A minibinder for a Burkholderia protein tyrosine phosphatase

The starting design is a helical minibinder of 93 residues. It sits with its second and third helices against a patch of helix and neighboring loop on its target, a protein tyrosine phosphatase from Burkholderia. All structures and binding effects here are computed rather than measured, so they may be mistaken.

Target sequence: MRRIIVVCTGNVCRSPAAQALLAHALPGRSIASAGTAAIGGMAVDPVMNALFAERGFDLSAHRARLIDDRASRWADLILVMETAHRHLIERTYPTTRGRVYRLTERYQTDVPDPYRRSRHVYDYATKLIELGVAHWAARIATFEPNLQQPSDTGADAPGHLQ

Starting binder sequence: MSARRREILDAIREVLEENGLEDVELIMSLLEGGDVAAAVELIQIHTRGVDANSLRIFKNQLLAVVSEDDEEDPEFRRFLQELKEQLDRNLQQ

Here is the predicted structure of the unmutated complex.
């Protein structure tokens, strides 16, 4: 699994955060994010950006984008926040069946939308995202021959997947 | 918050800490903010894979603390009842 896309509703809170953590954990893979109802060009939620700045991440360059057929075909793995996201993507893009999973599927739970809620909800959603990323990063490293070999690089990385 | 409510919340924290759970501060913050289901979800995540006997002992320690037999504050009694129900339903192997 070399190309991963993380999907939430708005692509301004949960999925940009998950993207940053996955990219950090899997430096040899191409990690993108999108939203099922994103308004293109929107910046990351200020609360989430501040929270992730405390963790050493700068999400200020992120711009929201809507998931589309090209992005769905580009990804080897599609990670979503909620069961409803999986159903919507599989229905809209049938070729994605078998490649869509919740980020926190190991824990049989959704990552709730923290947008405009109390700080404790952001902390909770972030904790779930961290747990899900750690699980998927470990699983991907186990499944695939590692990317430590010099010839297995981001040659297929889209770079500008939009 | 009454002295009794603080006493019960402190006892919950003690059980979590004595059993070495991760994220105790976040769990307690969720409980204090009224997000009982989220707090129990984190407890469940951090006890995943614990043997059935140890989980039963831990669950019983929590249930003993959250007894509402003498709690007269109706709002706090409802909180304790919800917490008890969430623990019973969701803290499983």
């Amino acid at each position: 699994m070399r190309r991963i896309i993380v999907v939430c509703t708005g692509n301004v809170c949960r999925s940009p955060a998950a993207q940053a953590l996955l990219a950090h954990a899997l430096p040899g893979r191409s990690i993108a994010s999108a939203g099922t109802a994103a308004i293109g060009g929107m910046a990351v939620d200020p609360v989430m950006n501040a929270l992730f700045a405390e963790r050493g991440f700068d999400l200020s360059a992120h711009r929201a984008r809507l998931i589309d057929d090209r992005a769905s075909r580009w990804a080897d793995l599609i990670l979503v926040m909620e069961t409803a996201h999986r159903h919507l993507i599989e229905r809209t893009y049938p070729t994605t069946r078998g490649r869509v999973y919740r980020l926190t599927e190991r824990y049989q739970t959704d990552v709730p939308d923290p947008y405009r809620r109390s700080r404790h909800v952001y902390d909770y959603a972030t904790k779930l995202i961290e747990l899900g990323v750690a699980h998927w990063a470990a699983r991907i490293a186990t499944f695939e021959p590692n990317l430590q070999q010099p010839s297995d690089t981001g040659a297929d990385a889209p770079g500008h997947l939009q | 918050m009454s002295a009794r409510r603080r006493e019960i919340l402190d006892a919950i924290r003690e059980v979590l800490e004595e059993n070495g759970l991760e994220d105790v501060e976040l769990i307690m913050s969720l409980l204090e903010g009224g997000d009982v289901a989220a707090a129990v979800e984190l407890i469940q995540i951090h006890t995943r894979g614990v043997d059935a006997n140890s989980l039963r002992i831990f669950k019983n320690q929590l249930l003993a603390v959250v007894s509402e037999d003498d709690e007269e504050d109706p709002e706090f009694r409802r909180f304790l009842q919800e917490l008890k129900e969430q623990l019973d339903r969701n803290l499983q192997q």

The binder's L26, L30, A38 and L42 gather around the target's Y124. L26 also meets target D123 and K127, while L30 reaches target H120. Binder D23 forms a salt bridge with K127. Along the target's loop, binder E41 hydrogen bonds to T109, binder I45 and R48 lie against Y107, and R48 also bonds to the backbone of R106. Each round tests a mutation against the working design, the best one so far.

1. What does L to V at position 26, in the binder's second helix, do? Predicted binding is reduced. Leucine touches target D123, Y124 and K127, whereas the shorter valine only grazes D123. Binder E41 picks up contacts with target T109 and Y124, but these apparently do not make up for the lost packing.

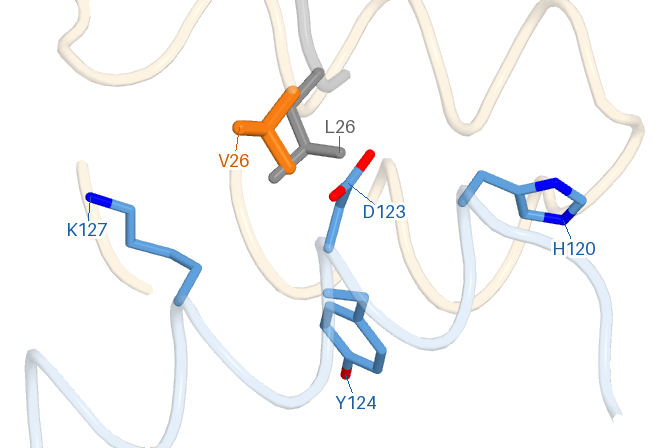
L to V at position 26, with the old side chain in gray, the new one in orange, and target H120, D123, Y124 and K127 in blue. Throughout, dashed lines are the polar contacts of just the one model drawn; the description keeps to bonds found in a majority of the models.

2. How does A to I at position 38, in the third helix, fare? It scores below the working design. Both side chains rest against target Y124, so the contacts alone do not explain the drop. The branched isoleucine may be too bulky for a spot this close to the ring.

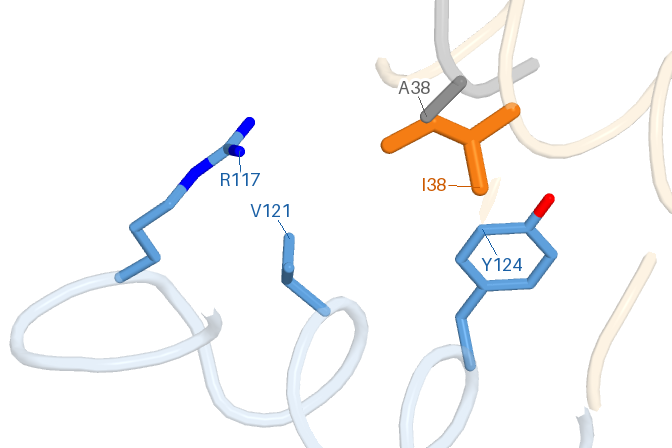
A to I at position 38, with target R117, V121 and Y124.

3. What happens with L to G at position 26? Predicted affinity falls sharply, and the binder has no reliable modelled placement on the target. Glycine removes the side chain that meets target D123, Y124 and K127, and its flexibility may also loosen the helix.

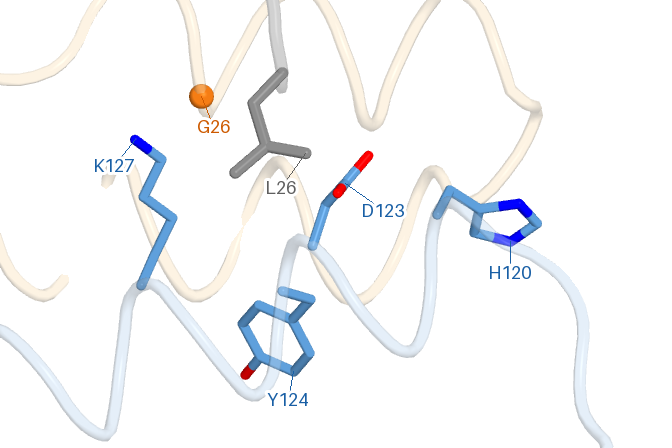
L to G at position 26, with target H120, D123, Y124 and K127.

4. And L to E at position 26? The mutation is computed to be strongly unfavorable, again leaving the binder's position uncertain. A plausible reason is that glutamate brings a negative charge into leucine's packing site, beside the target's acidic D123.

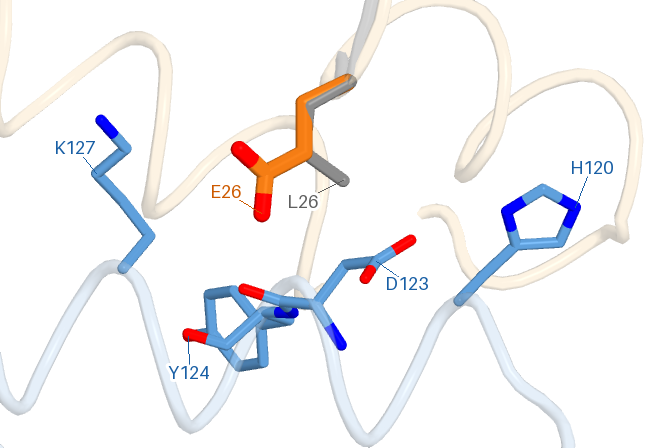
L to E at position 26, overlaid on the earlier design's pose, with target H120, D123, Y124 and K127.

5. What comes of E to N at position 41, in the third helix? Predicted binding is improved, and N41 enters the working design. Glutamate hydrogen bonds to target T109, while asparagine keeps that partner and adds Y124. Its short, neutral amide can both donate and accept hydrogen bonds, which may suit it to linking the two hydroxyl-bearing residues.

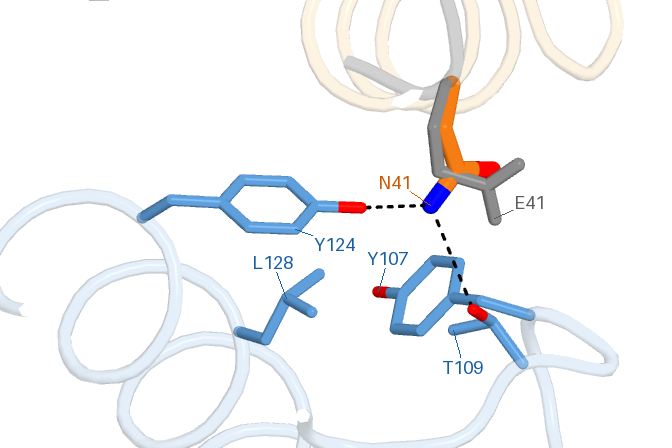
E to N at position 41, with target Y107, T109, Y124 and L128.

6. How does R to M at position 48, in a binder loop, compare? Predicted binding is essentially unchanged, so R48 stays. Methionine still lies against target Y107 but gives up the hydrogen bond to the backbone of target R106. It also removes a positive charge close to that arginine, so the loss and the relief may cancel.

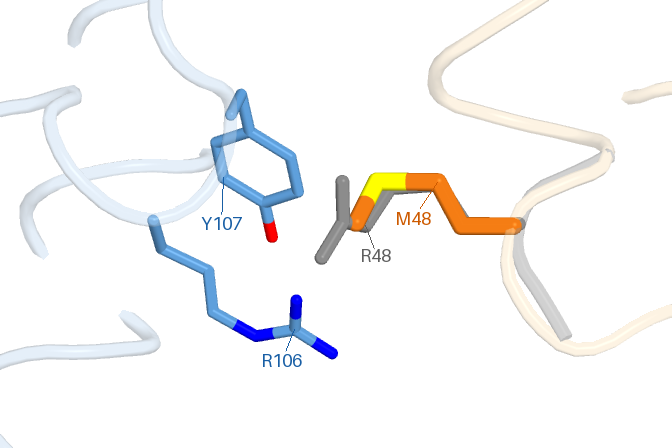
R to M at position 48, with target R106 and Y107.

7. What is the effect of D to L at position 23, another loop site? The variant scores far below the working design, and no dependable bound arrangement emerges. Aspartate lies against target K127 and pairs with its charge. Leucine cannot form that salt bridge, which suggests that the pairing helps to hold the binder in place.

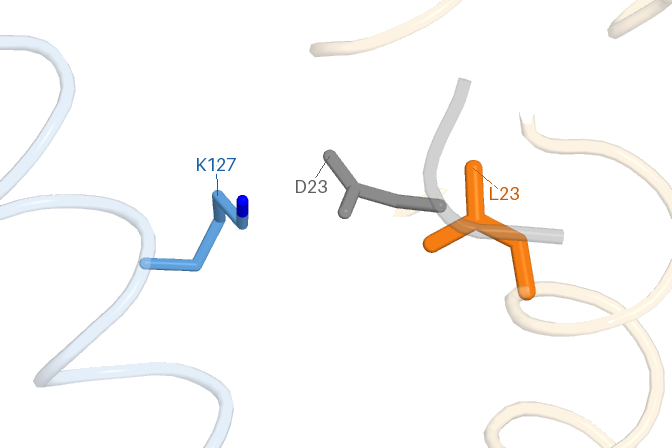
D to L at position 23, overlaid on the earlier design's pose, with target K127.

8. What about L to F at position 26? This variant is predicted to bind much more weakly. Phenylalanine meets the same target residues as leucine, and binder L42 gains contact with target K127. However, target H120 loses both its packing against binder L30 and a hydrogen bond that binder D35 makes in the working design. The larger ring seems to fit only by disturbing its surroundings.

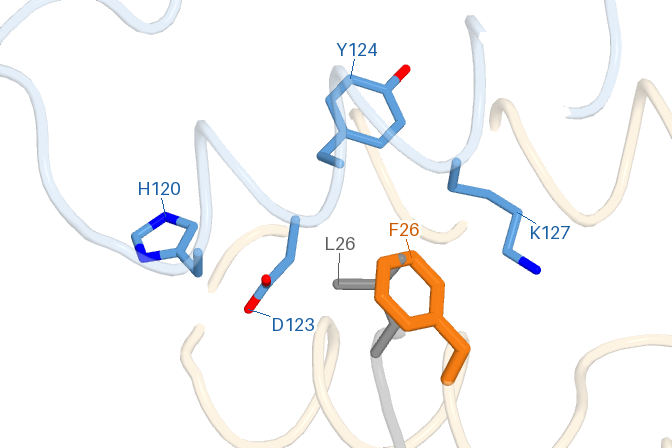
L to F at position 26, with target H120, D123, Y124 and K127.

9. Where does L to A at position 26 land? Predicted binding is greatly reduced. Alanine keeps no consistent contact with the target, where leucine spans D123, Y124 and K127. Since alanine is comfortable in helices, missing reach is a likelier cause than a loosened backbone.

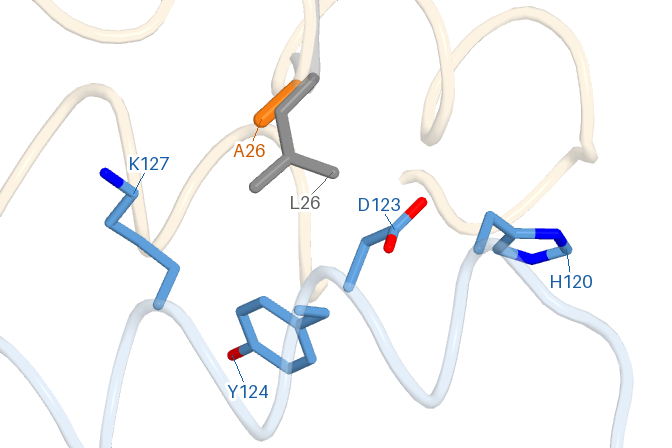
L to A at position 26, with target H120, D123, Y124 and K127.

10. What follows from L to F at position 30, one turn along the second helix? Predicted affinity falls steeply, and the complex cannot be modelled with confidence. Leucine nestles against target H120 and Y124. A rigid phenyl ring may not fit beside those two rings, though there is no trustworthy structure to check this against.

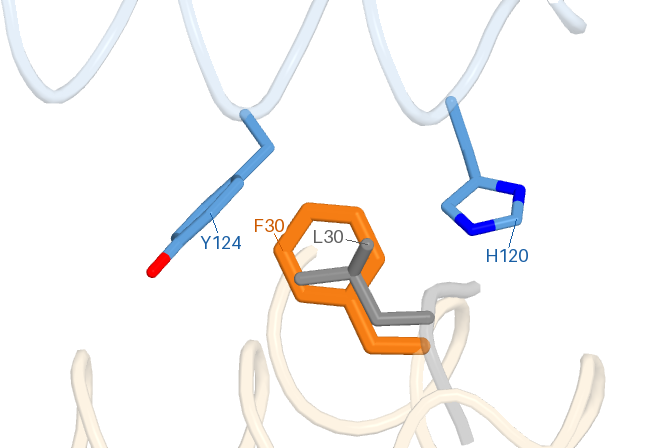
L to F at position 30, with target H120 and Y124.

11. How does the design respond to I to W at position 45, in the third helix? The mutation is computed to be highly unfavorable, with no convincing placement for the binder. Isoleucine gives target Y107 a compact nonpolar surface to rest on, and the much larger tryptophan probably crowds that site.

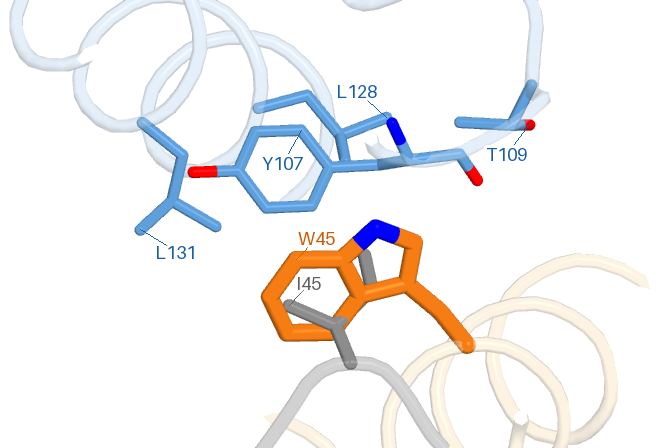
I to W at position 45, with target Y107, T109, L128 and L131.

12. What does D to E at position 35, in the loop between the second and third helices, bring? The variant is predicted to bind more tightly, and E35 is carried forward with N41. Aspartate touches and hydrogen bonds to target H120, while glutamate rests against target V121 instead. The charge is the same, so the benefit probably comes from the extra reach.

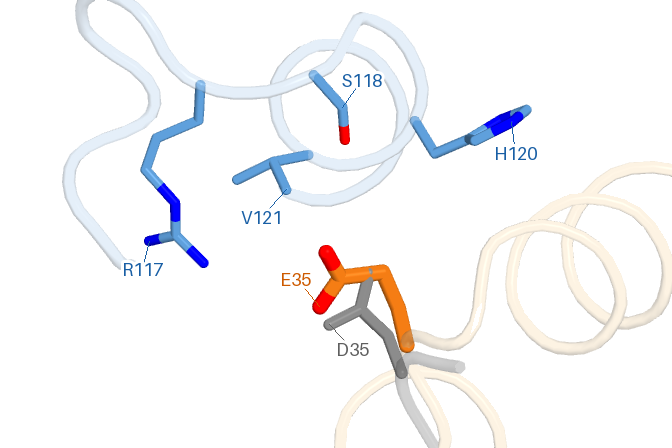
D to E at position 35, with target R117, S118, H120 and V121.

13. How does Q to R at position 44, in the third helix, turn out? Predicted affinity rises, and R44 joins the working design. Glutamine has no lasting contact with the target, but arginine hydrogen bonds to the backbone of target Y107. Its length likely lets it deliver a donor group to a backbone oxygen that glutamine does not readily reach.

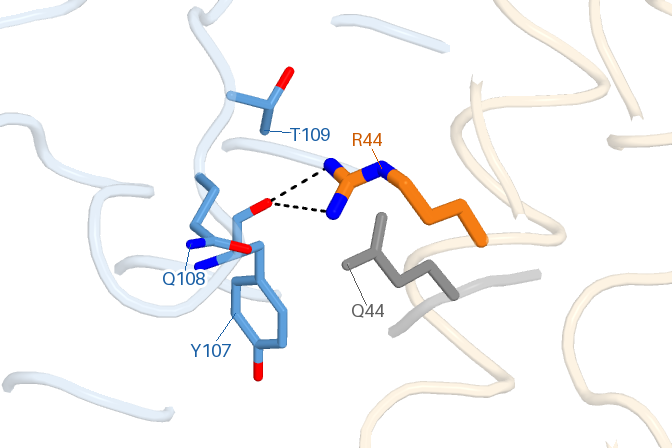
Q to R at position 44, with the old binder overlaid on the new pose, near target Y107, Q108 and T109.

14. What happens with R to I at position 48? It scores about level with the working design, which keeps R48. By this round the arginine lies against target R106 and bonds to its backbone, still with like charges close together. Isoleucine exchanges all of that for packing against target Y107, apparently an even trade.

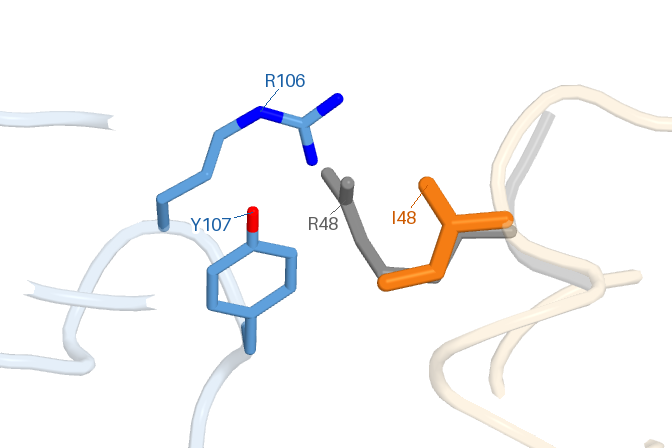
R to I at position 48, with target R106 and Y107.

15. And V to I at position 50, in a binder loop? Predicted binding is about the same, and V50 remains. Neither residue holds a steady contact with the target, which fits a small nonpolar addition making little difference.

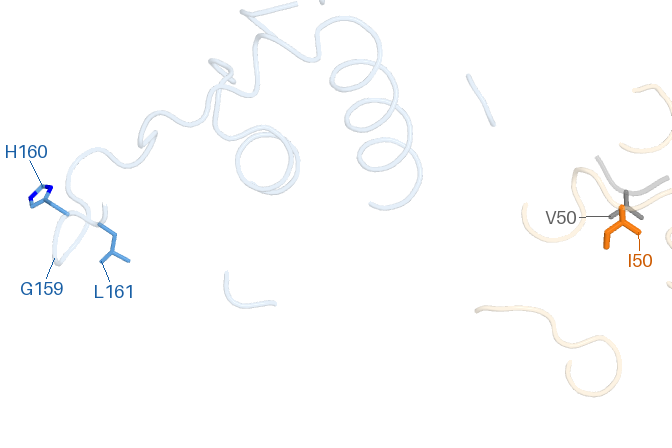
V to I at position 50, with target G159, H160 and L161.

The best design of the series combines E to N at position 41, D to E at position 35 and Q to R at position 44. It scores far above the start, and its interface is predicted with confidence.

Final binder sequence: MSARRREILDAIREVLEENGLEDVELIMSLLEGGEVAAAVNLIRIHTRGVDANSLRIFKNQLLAVVSEDDEEDPEFRRFLQELKEQLDRNLQQ

In this model, binder E35 also forms a salt bridge with target R117. Two unmutated binder residues contribute hydrogen bonds as well, S29 to target H120 and R89 to the backbone of target Q108.

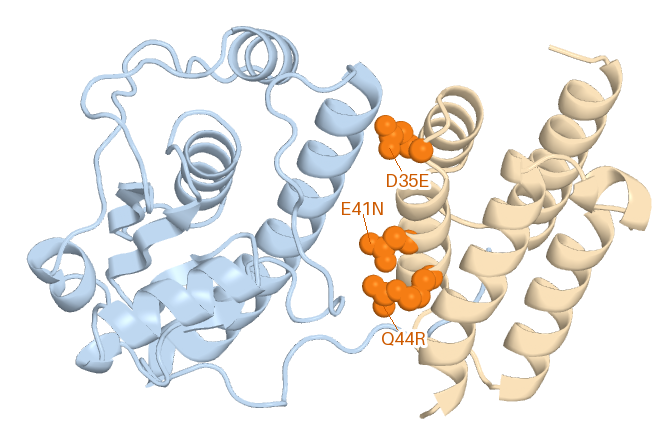
The whole final complex, with the target in pale blue, the binder in pale orange and the side chains that differ from the start as orange spheres.

So what does this target want from a binder? The predictions favor closely sized nonpolar side chains against the target helix that carries H120, Y124 and K127. On the binder, that means leucine at 26 and 30 and alanine at 38, alongside the untested L42, with isoleucine at 45 against the target loop's Y107. Around this core they favor polar partners: aspartate at 23 for target K127, glutamate at 35 near R117 and V121, asparagine at 41 for T109 and Y124, and arginine at 44 for the Y107 backbone. Binder positions 48 and 50 tolerate the nonpolar replacements tried, without predicted gain. The predictions argue against shortening or charging position 26, putting isoleucine at 38, trading the charge at 23 for leucine, or placing bulky aromatic rings at 26, 30 or 45.